Engineer: The site on this DNA-binding response regulator from Actinomycetes mixes exposed hydrocarbon and glycines, which leave backbone uncovered, with charged groups that are costly to strip of water. How does a 63-residue minibinder cover such a surface?

The target is MTDTAPVRVLIVDDQPLVRGGFRMLVDSQPDLTVVGDVDDGAAAVAAVRSAVGLPDVILMDVRMPRMDGIAATREILALAPQIRVIVLTTFDLDEYALEGIHAGASGFLLKDARPEELLDAIRTVARGDAVIAPSTTRRLLSHLVAGTEQSTGATASSSAPRGGPRANPAGQAPAPRDPWADPRLRSLTGREREVFELIGVGCSNGEIMERLFLSEPTVKTHVSHILSKLGARDRVQAVVIAYETGVVLPG

The starting binder is SFEEFEKAFNKGFSEWKKEKGYSPDDEELYEFLKKFLYDYARENGMSLLDVLYLHLRVVYKNQ

Here is the predicted structure of the unmutated complex.
């Protein structure tokens, strides 16, 4: 029996029929269990604050009225940073996905994802990995490019010489000629660079294994070392860095 | 098919709500949903995951 205790899942969505569907889906799996379902972000925060039966993973629909899901994500992770949050979002809500990244979410799925994809995402983030669908990655990074052109481009407001330490993703007029010159990437080894590129385009560990002909333990070790070297708290932050530095370009 | 599921679900849910005569709580709704989806999967030779996908698509369409 691998990992004897099931992964504990909290479901957050304002629609009872959605919560019911996710509850059935999660409870149909012997390695997963639903520990609660709540109808807004405030109730999710209250559940975590009570500290009774803390979830390992939260499914957070950010489509809820107002920004409750994003604010809840931020507050939950401040209270219990070990909890993993998966944001469920649509193409039309790319702003909410970006805010979820800044709030610290570890997973992002489109609402039209198949149940198998959702189940795999739960297992992935519970192991400490992050997950983002490839289509969400492209759309998210297109939004980051647009955002860096605006005042959120704090990376562009430095009074230091601009040819120096900060590379910005392909959203700047000329991309850096060598993205690997970025100081954050300096300590990555050649193999880690290859893995980092694949992380940046949204590849799963399984896809990385296939493309680089590596074992699962080796891929997990490389990912762990990359995250540590980048100071990234999870895979989603590594994806952001890959685009900020220009290692991966928006398509 | 999605259209067949959508019609069956909307009919079954509407009839169940009429039988209750008032707004059910979330647990009552969950028990209805569980029974409906398991029965639908069994009656149509479908996996539970496929029926859950149809269910979520119906809910998202109705938003």
């Amino acid at each position: 029996m691998t990992d004897t205790a099931p992964v504990r899942v909290l479901i957050v969505d304002d629609q009872p029929l959605v919560r019911g569907g996710f509850r059935m889906l999660v409870d149909s799996q012997p390695d997963l269990t639903v520990v609660g379902d709540v109808d807004d972000g405030a109730a999710a925060v209250a559940a975590v604050r009570s500290a009774v039966g803390l979830p390992d993973v939260i499914l957070m629909d950010v489509r809820m009225p107002r920004m409750d899901g994003i604010a809840a994500t931020r507050e939950i992770l401040a209270l219990a940073p070990q909890i993993r949050v998966i944001v469920l979002t649509t193409f039309d809500l790319d702003e909410y996905a970006l805010e979820g990244i800044h709030a610290g979410a570890s997973g992002f799925l489109l609402k039209d994802a198949r149940p198998e994809e959702l189940l795999d995402a739960i297992r992935t983030v519970a192991r400490g990995d992050a997950v983002i669908a490839p289509s969400t990655t492209r759309r998210l990074l297109s939004h980051l490019v647009a955002g860096t052109e605006q005042s959120t481009g704090a990376t562009a407001s430095s009074s230091a010489p601009r040819g120096g330490p900060r590379a910005n993703p392909a959203g700047q007029a000329p991309a850096p000629r060598d993205p690997w010159a970025d100081p954050r990437l300096r300590s990555l080894t050649g193999r880690e660079r290859e893995v980092f590129e694949l992380i940046g385009v949204g590849c799963s560990n399984g896809e990385i294994m296939e493309r680089l002909f590596l074992s699962e333990p080796t891929v997990k070790t490389h990912v762990s070392h990359i995250l540590s070297k980048l100071g990234a708290r999870d895979r989603v932050q590594a994806v952001v860095i890959a685009y900020e530095t220009g290692v991966v370009l928006p398509g | 098919s999605f259209e067949e599921f959508e019609k069956a679900f909307n009919k079954g849910f509407s009839e169940w709500k009429k039988e209750k005569g008032y707004s059910p709580d979330d647990e009552e709704l969950y028990e209805f949903l569980k029974k409906f989806l398991y029965d639908y999967a069994r009656e149509n030779g479908m996996s539970l995951l496929d029926v859950l996908y149809l269910h979520l698509r119906v809910v998202y369409k109705n938003q």

Analyst: Mainly with its second and third helices. They cover the target helix from Pro16 to Leu25, and the third also reaches the stretch from Lys111 to Glu116. Every structure and effect here is predicted, and none rests on a binding measurement. Each mutant is compared with the parent sequence, meaning the best design so far.

Engineer: What happens with E27W, Y30R and L33Y, all in helix 2?

Analyst: Predicted affinity falls sharply. In the parent, Glu27 forms a salt bridge with target Arg23, Tyr30 lies across target Gly20, Arg23 and Met24, and Leu33 covers Gly20. The mutant cannot be placed reliably, so its contacts are unknown. Removing an acid and adding a base near Arg23 could be costly, as could crowding Gly20.

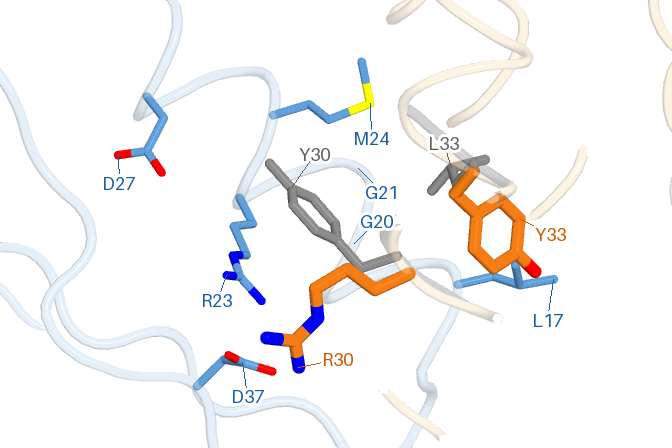
Y30R and L33Y are overlaid on the parent's pose near target Gly20, Arg23 and Met24, with old side chains gray, new ones orange and target residues blue. The close-ups each come from a single predicted structure, whose polar contacts are dashed; the text follows the consensus of the predictions, so the two can differ.

Engineer: And Y60V, near the end of helix 3?

Analyst: It is expected to enhance affinity. Tyr60 touches target Val18 and Lys111, whereas Val60 sits against Thr90, Lys111 and Asp112. Binder Leu49 also gains contact with target Pro115, and binder Tyr53 with Ala113. The smaller side chain may let the helix settle closer to these loops. Val60 enters the parent sequence.

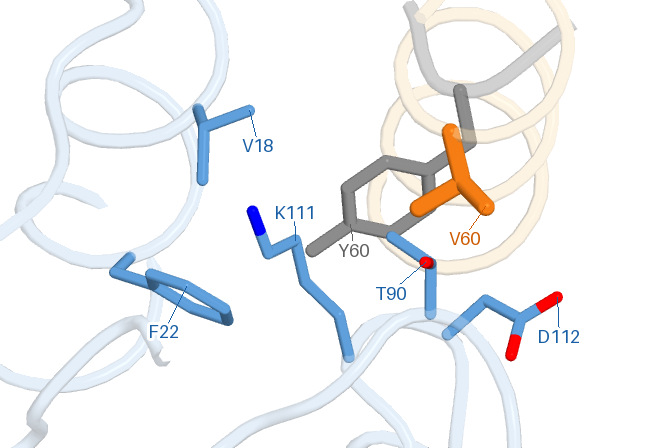
Y60V is shown with target Val18, Thr90, Lys111 and Asp112.

Engineer: What about D25S, in the loop before helix 2?

Analyst: Predicted affinity stays about level. Neither aspartate nor serine makes lasting contact with the target, which probably explains why this charge matters little. Asp25 stays.

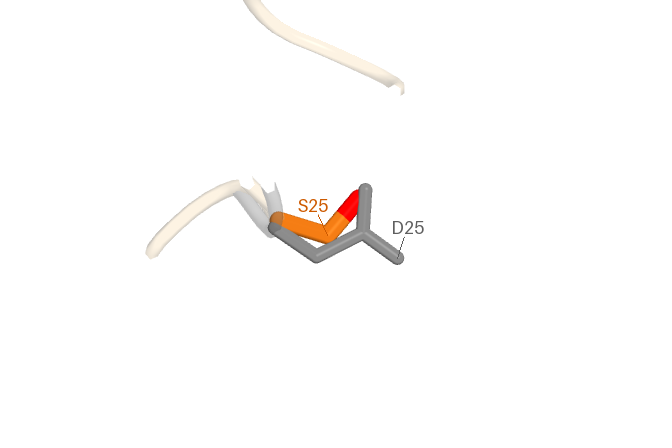
D25S is shown with no target residue close enough to draw.

Engineer: How do L33F, L37E and L49F fare together?

Analyst: They are strongly disfavored by the calculation. The parent's leucines meet target Gly20, Met24, and Pro115 with Glu116, respectively. No dependable arrangement emerges for the mutant. Glu37 would bring a charge to a nonpolar contact, and either ring might be too bulky, but their effects cannot be separated.

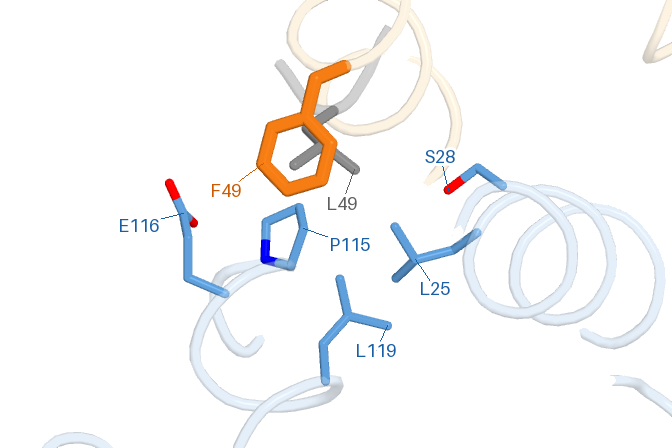
L49F is shown near target Leu25, Pro115 and Glu116.

Engineer: What does Y38L do in helix 2?

Analyst: It leaves predicted binding essentially unchanged. Tyr38 rests against target Met24, while leucine only grazes it. Binder Lys34, Leu37 and Leu52 also surround that methionine, so the ring may be dispensable. The parent keeps Tyr38.

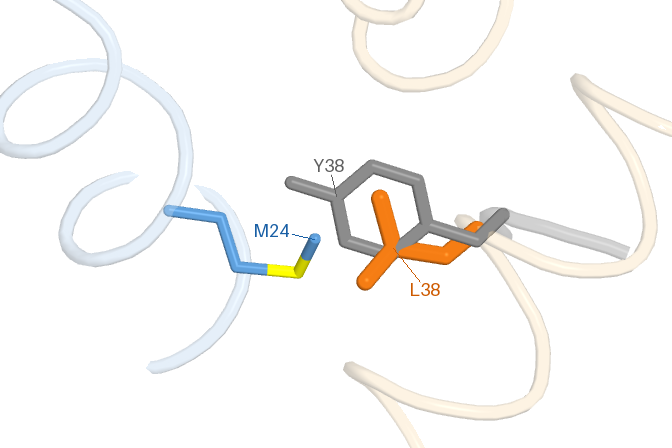
Y38L is shown beside target Met24.

Engineer: Take F13Y, K34M and L56H, one in each helix.

Analyst: That combination is predicted to destabilize the complex severely. Tyr13 and Met34 keep their predecessors' contacts with target Leu17 and Met24. His56 still meets target Phe22, adds Lys111 and Asp112, and hydrogen-bonds to the Lys111 backbone. However, binder Leu49, Leu52 and Tyr53 lose target Pro115, Gly21 and Ala113, respectively. Helix 3 may be shifted, at a cost that the new hydrogen bond does not repay.

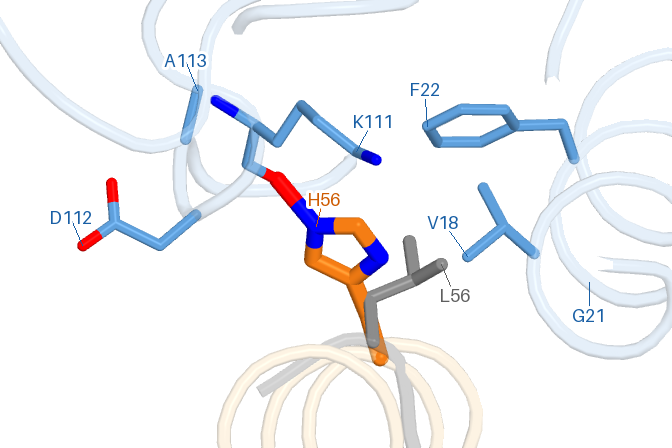
L56H is shown with target Phe22, Lys111 and Asp112.

Engineer: Where do L33S, L49K and L56N lead?

Analyst: Predicted affinity falls. Ser33 gives up target Gly20 and merely brushes Leu17 and Met24. Lys49 keeps Pro115 but loses Glu116, despite their opposite charges, and Asn56 has only a glancing touch on Gly21 and Phe22. Binder Asp50 also loses its salt bridge to target Arg114. Replacing these leucines with polar residues plausibly weakens the hydrophobic center.

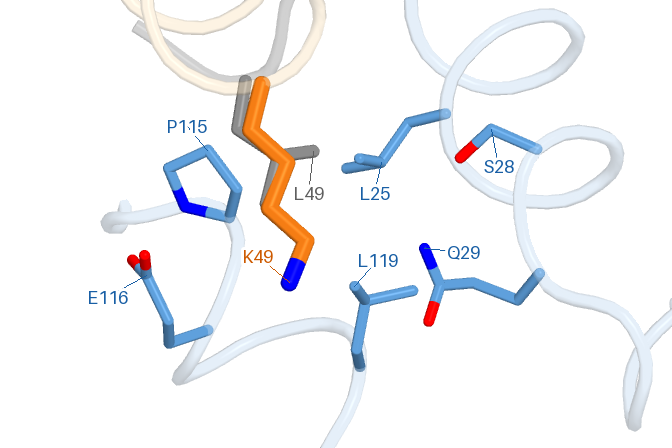
L49K is shown near target Leu25, Pro115 and Glu116.

Engineer: What of F13Y with L29V and L33Y?

Analyst: These are expected to reduce affinity greatly. In the parent, Phe13 and Leu29 flank target Leu17, Leu29 also meets Pro16, and Leu33 covers Gly20. The mutant's placement is too uncertain to read. An aromatic residue at 33 again accompanies a steep drop, suggesting limited room, though the other mutations could contribute.

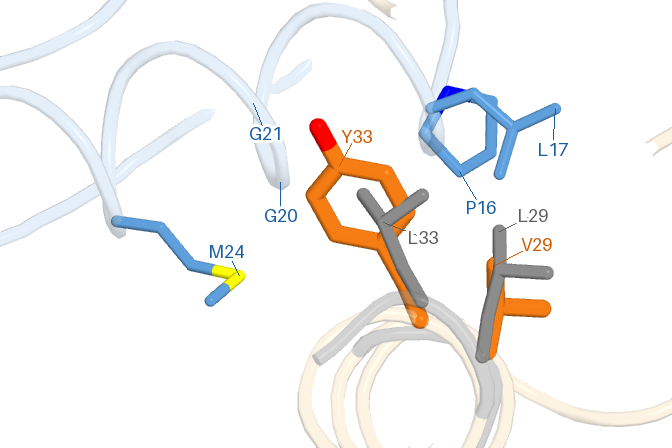
L33Y and L29V are shown with target Pro16, Leu17 and Gly20.

Engineer: And the set F13L, D50N and L56G?

Analyst: It is predicted to impair binding badly. The parent uses Phe13 against target Leu17, Asp50 to pair with Arg114, and Leu56 against Phe22. The mutant yields no trustworthy pose. Asparagine cannot form that salt bridge, and glycine both removes a side chain and tends to weaken a helix, so several causes are plausible.

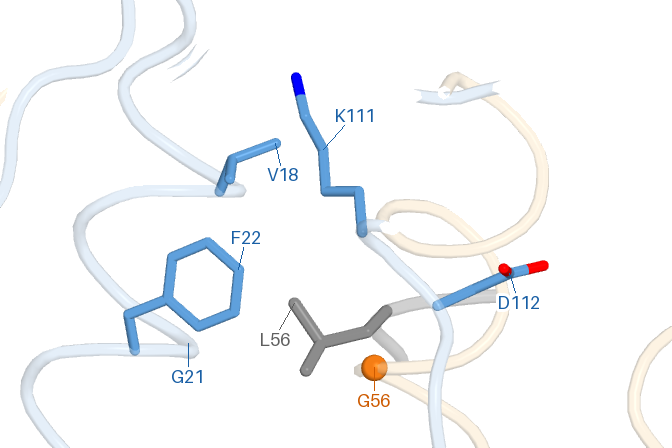
L56G is overlaid on the parent's pose near target Val18, Gly21 and Phe22.

Engineer: Does L37I make a difference?

Analyst: The calculation is largely indifferent. Isoleucine contacts target Met24 just as leucine does, although binder Leu52 loses touch with target Gly21. Either hydrocarbon shape seems adequate, and Leu37 remains.

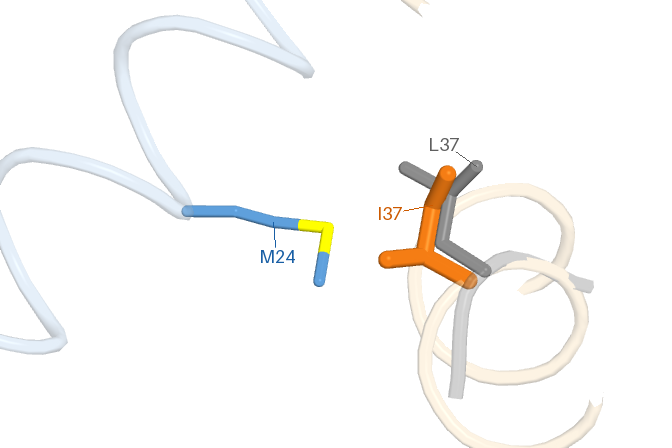
L37I is shown beside target Met24.

Engineer: How about Y30Q, L56F and V59M?

Analyst: Predicted affinity rises. Gln30 keeps target Gly20 but trades tyrosine's contacts with Arg23 and Met24 for hydrogen bonds to the Pro16 backbone and Asp37. Phe56 covers target Gly21 as well as Phe22, and Met59 retains valine's contacts with Leu17 and Val18. Binder Asp26 gains target Pro16 but nears the like-charged Asp39.

The salt bridge from binder Glu27 to target Arg23 disappears, and binder Phe9 and Leu29 lose target Leu17. Paired polar groups and a flat ring over exposed glycine backbone may outweigh those losses, though no single mutation can take the credit. All three join the parent sequence.

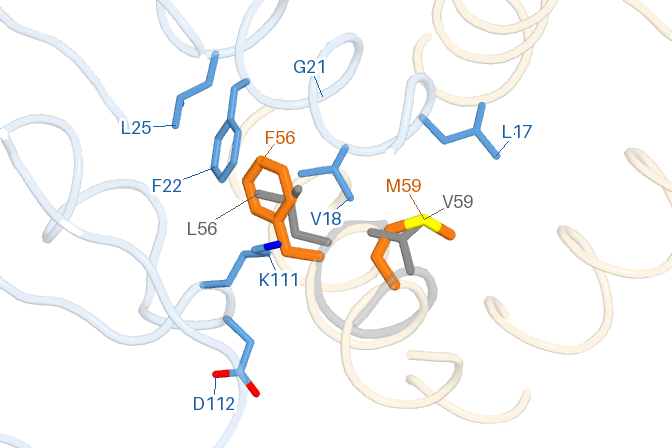
L56F and V59M are shown with target Leu17, Val18, Gly21 and Phe22.

Engineer: What follows from K7R, Q30M and Y38L?

Analyst: Expected affinity hardly moves. Position 7 stays away from the target, and Leu38 touches target Met24 as tyrosine does. Met30 replaces glutamine's hydrogen bonds with packing against target Pro16, Arg19 and Gly20. Those bonds therefore look replaceable, perhaps by another flexible side chain that fills the space. The parent is retained.

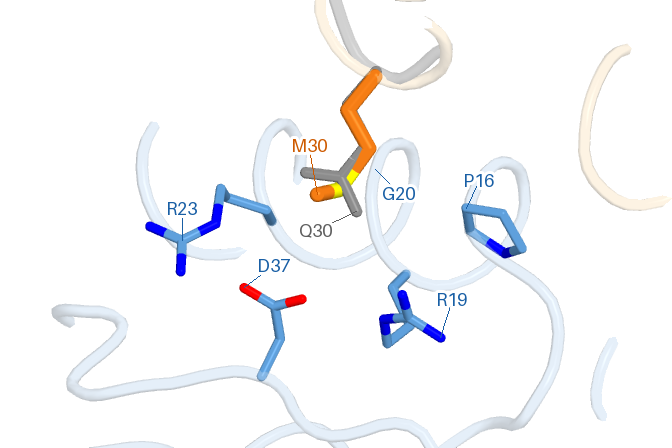
Q30M is shown with target Pro16, Arg19, Gly20 and Asp37.

Engineer: Suppose Q30Y and F56L restore the starting residues, alongside Y53Q.

Analyst: This mutant is disfavored by the calculation. Tyr30 regains its old contacts at the expense of glutamine's hydrogen bonds, and Leu56 meets target Val18 and Phe22 but leaves Gly21. Gln53 keeps target Pro115 and bonds to the Asp112 backbone, yet gives up tyrosine's contacts with Ala113 and Arg114. Binder Glu27 recovers its salt bridge while Asp50 loses its own. The cost could come from the reversions, the missing ring at 53, or both.

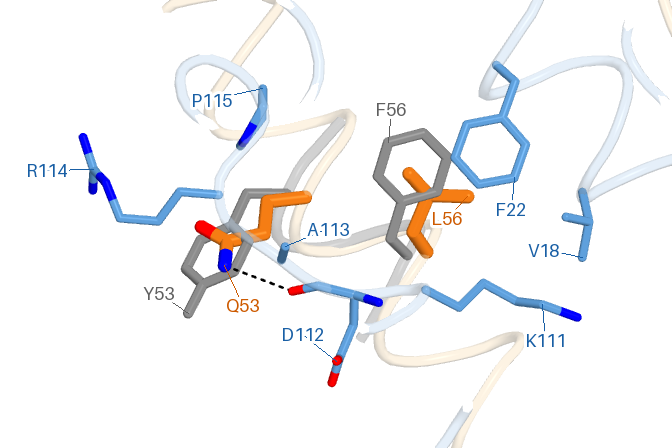
F56L and Y53Q are shown with target Phe22, Asp112, Arg114 and Pro115.

Engineer: What does Y38L do alone in this parent?

Analyst: Again, predicted binding holds steady. Both side chains lie against target Met24, supporting the idea that this contact needs neither a ring nor a hydroxyl. Tyr38 stays.

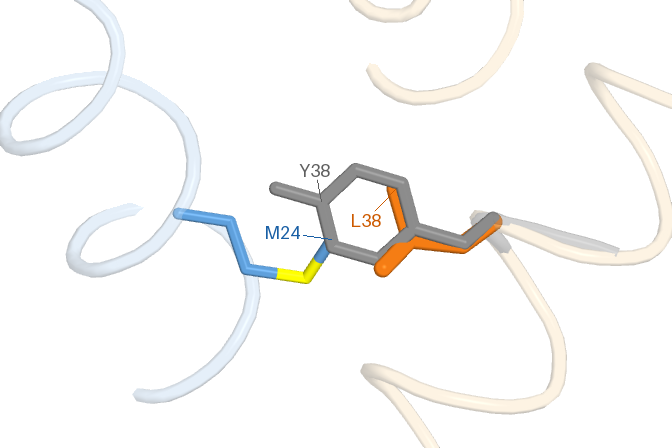
Y38L is shown next to target Met24.

Engineer: Consider L33F, F56I and Q63I.

Analyst: Predicted affinity drops steeply. The parent's Leu33 contacts target Leu17 and Gly20, Phe56 covers Gly21 and Phe22, and the terminal Gln63 just skims Gln15. The mutant has no credible pose to inspect. Crowding at 33 would fit the earlier pattern, but branched isoleucine may also substitute poorly for the flat ring at 56.

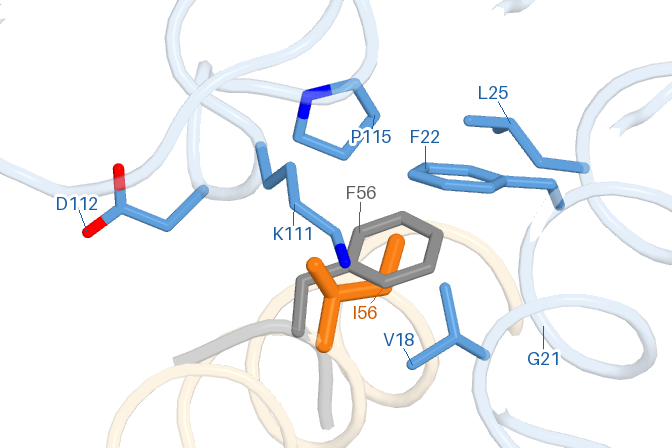
F56I is shown with target Val18, Gly21 and Phe22.

Engineer: And Y53F, which removes a hydroxyl in helix 3?

Analyst: It is neutral in the calculation. Phenylalanine preserves tyrosine's contacts with target Ala113, Arg114 and Pro115, so the ring appears to do the work. The parent keeps Tyr53.

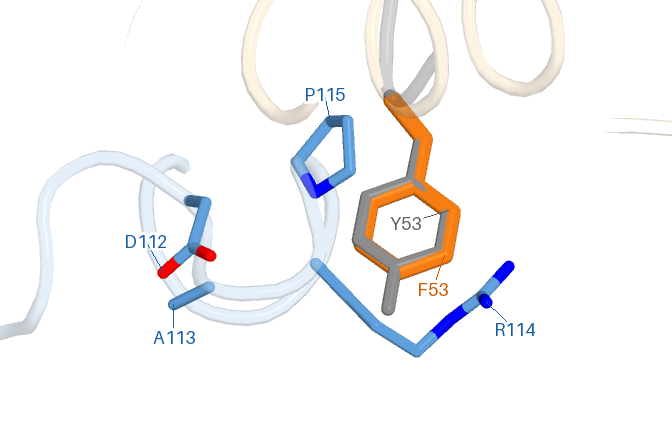
Y53F is shown with target Ala113, Arg114 and Pro115.

Engineer: What about K34R in helix 2?

Analyst: No appreciable change in affinity is predicted. Both residues lean against target Met24, presumably through their hydrocarbon stems, so the type of charged tip seems unimportant. Lys34 stays.

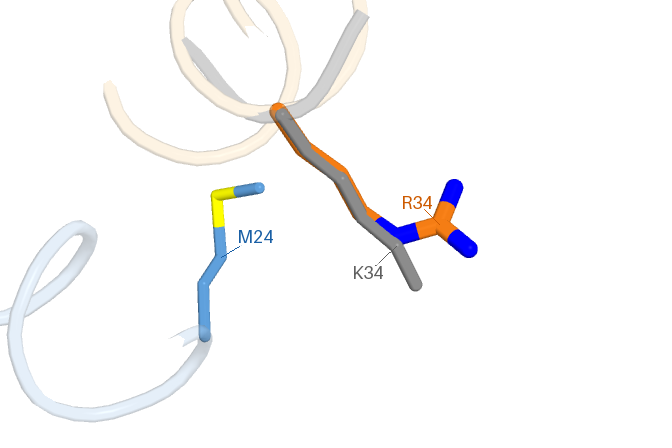
K34R is shown beside target Met24.

Engineer: Which design comes out best overall?

Analyst: The one carrying Y30Q, L56F, V59M and Y60V. It is predicted to bind better than the start, and its interface is modelled with confidence.

Its sequence is SFEEFEKAFNKGFSEWKKEKGYSPDDEELQEFLKKFLYDYARENGMSLLDVLYLHFRVMVKNQ

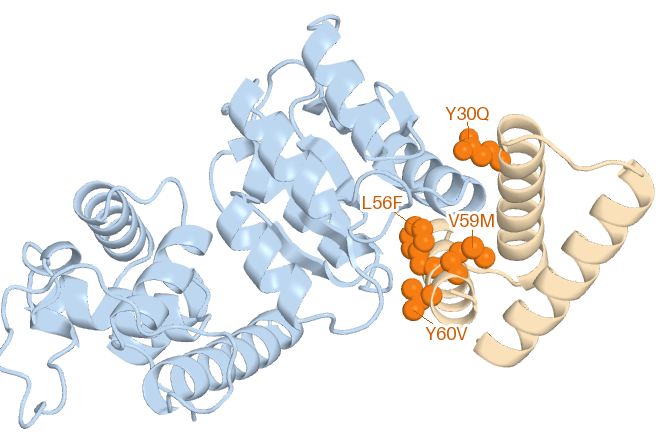
The whole final complex shows the target in pale blue and the binder in pale orange, with side chains that differ from the start as orange spheres.

Engineer: What does this target want from a binder?

Analyst: The predictions favor closely fitted nonpolar cover over its Pro16 to Leu25 helix. Binder Phe13, Leu33, His55 and Met59 gather around target Leu17, with His55 bonding to its backbone, while Leu52 and Phe56 cover Gly21. Target Met24 accepts leucine or isoleucine at binder position 37, tyrosine or leucine at 38, and lysine or arginine at 34.

Along the target's Lys111 to Glu116 stretch, the favored design has compact valine at 60, a ring at 53 and leucine at 49. Valine in place of Tyr60 is the only predicted gain traced to a single mutation. At the edges, binder Asp26 and Asp50 pair with target Arg19 and Arg114, and position 30 suits glutamine or methionine.

The predictions argue against aromatic residues or serine at 33, and against polar residues, glycine or isoleucine at 56, although all of these appear only in combined mutants. They also discourage buying a new hydrogen bond at the price of the surrounding packing.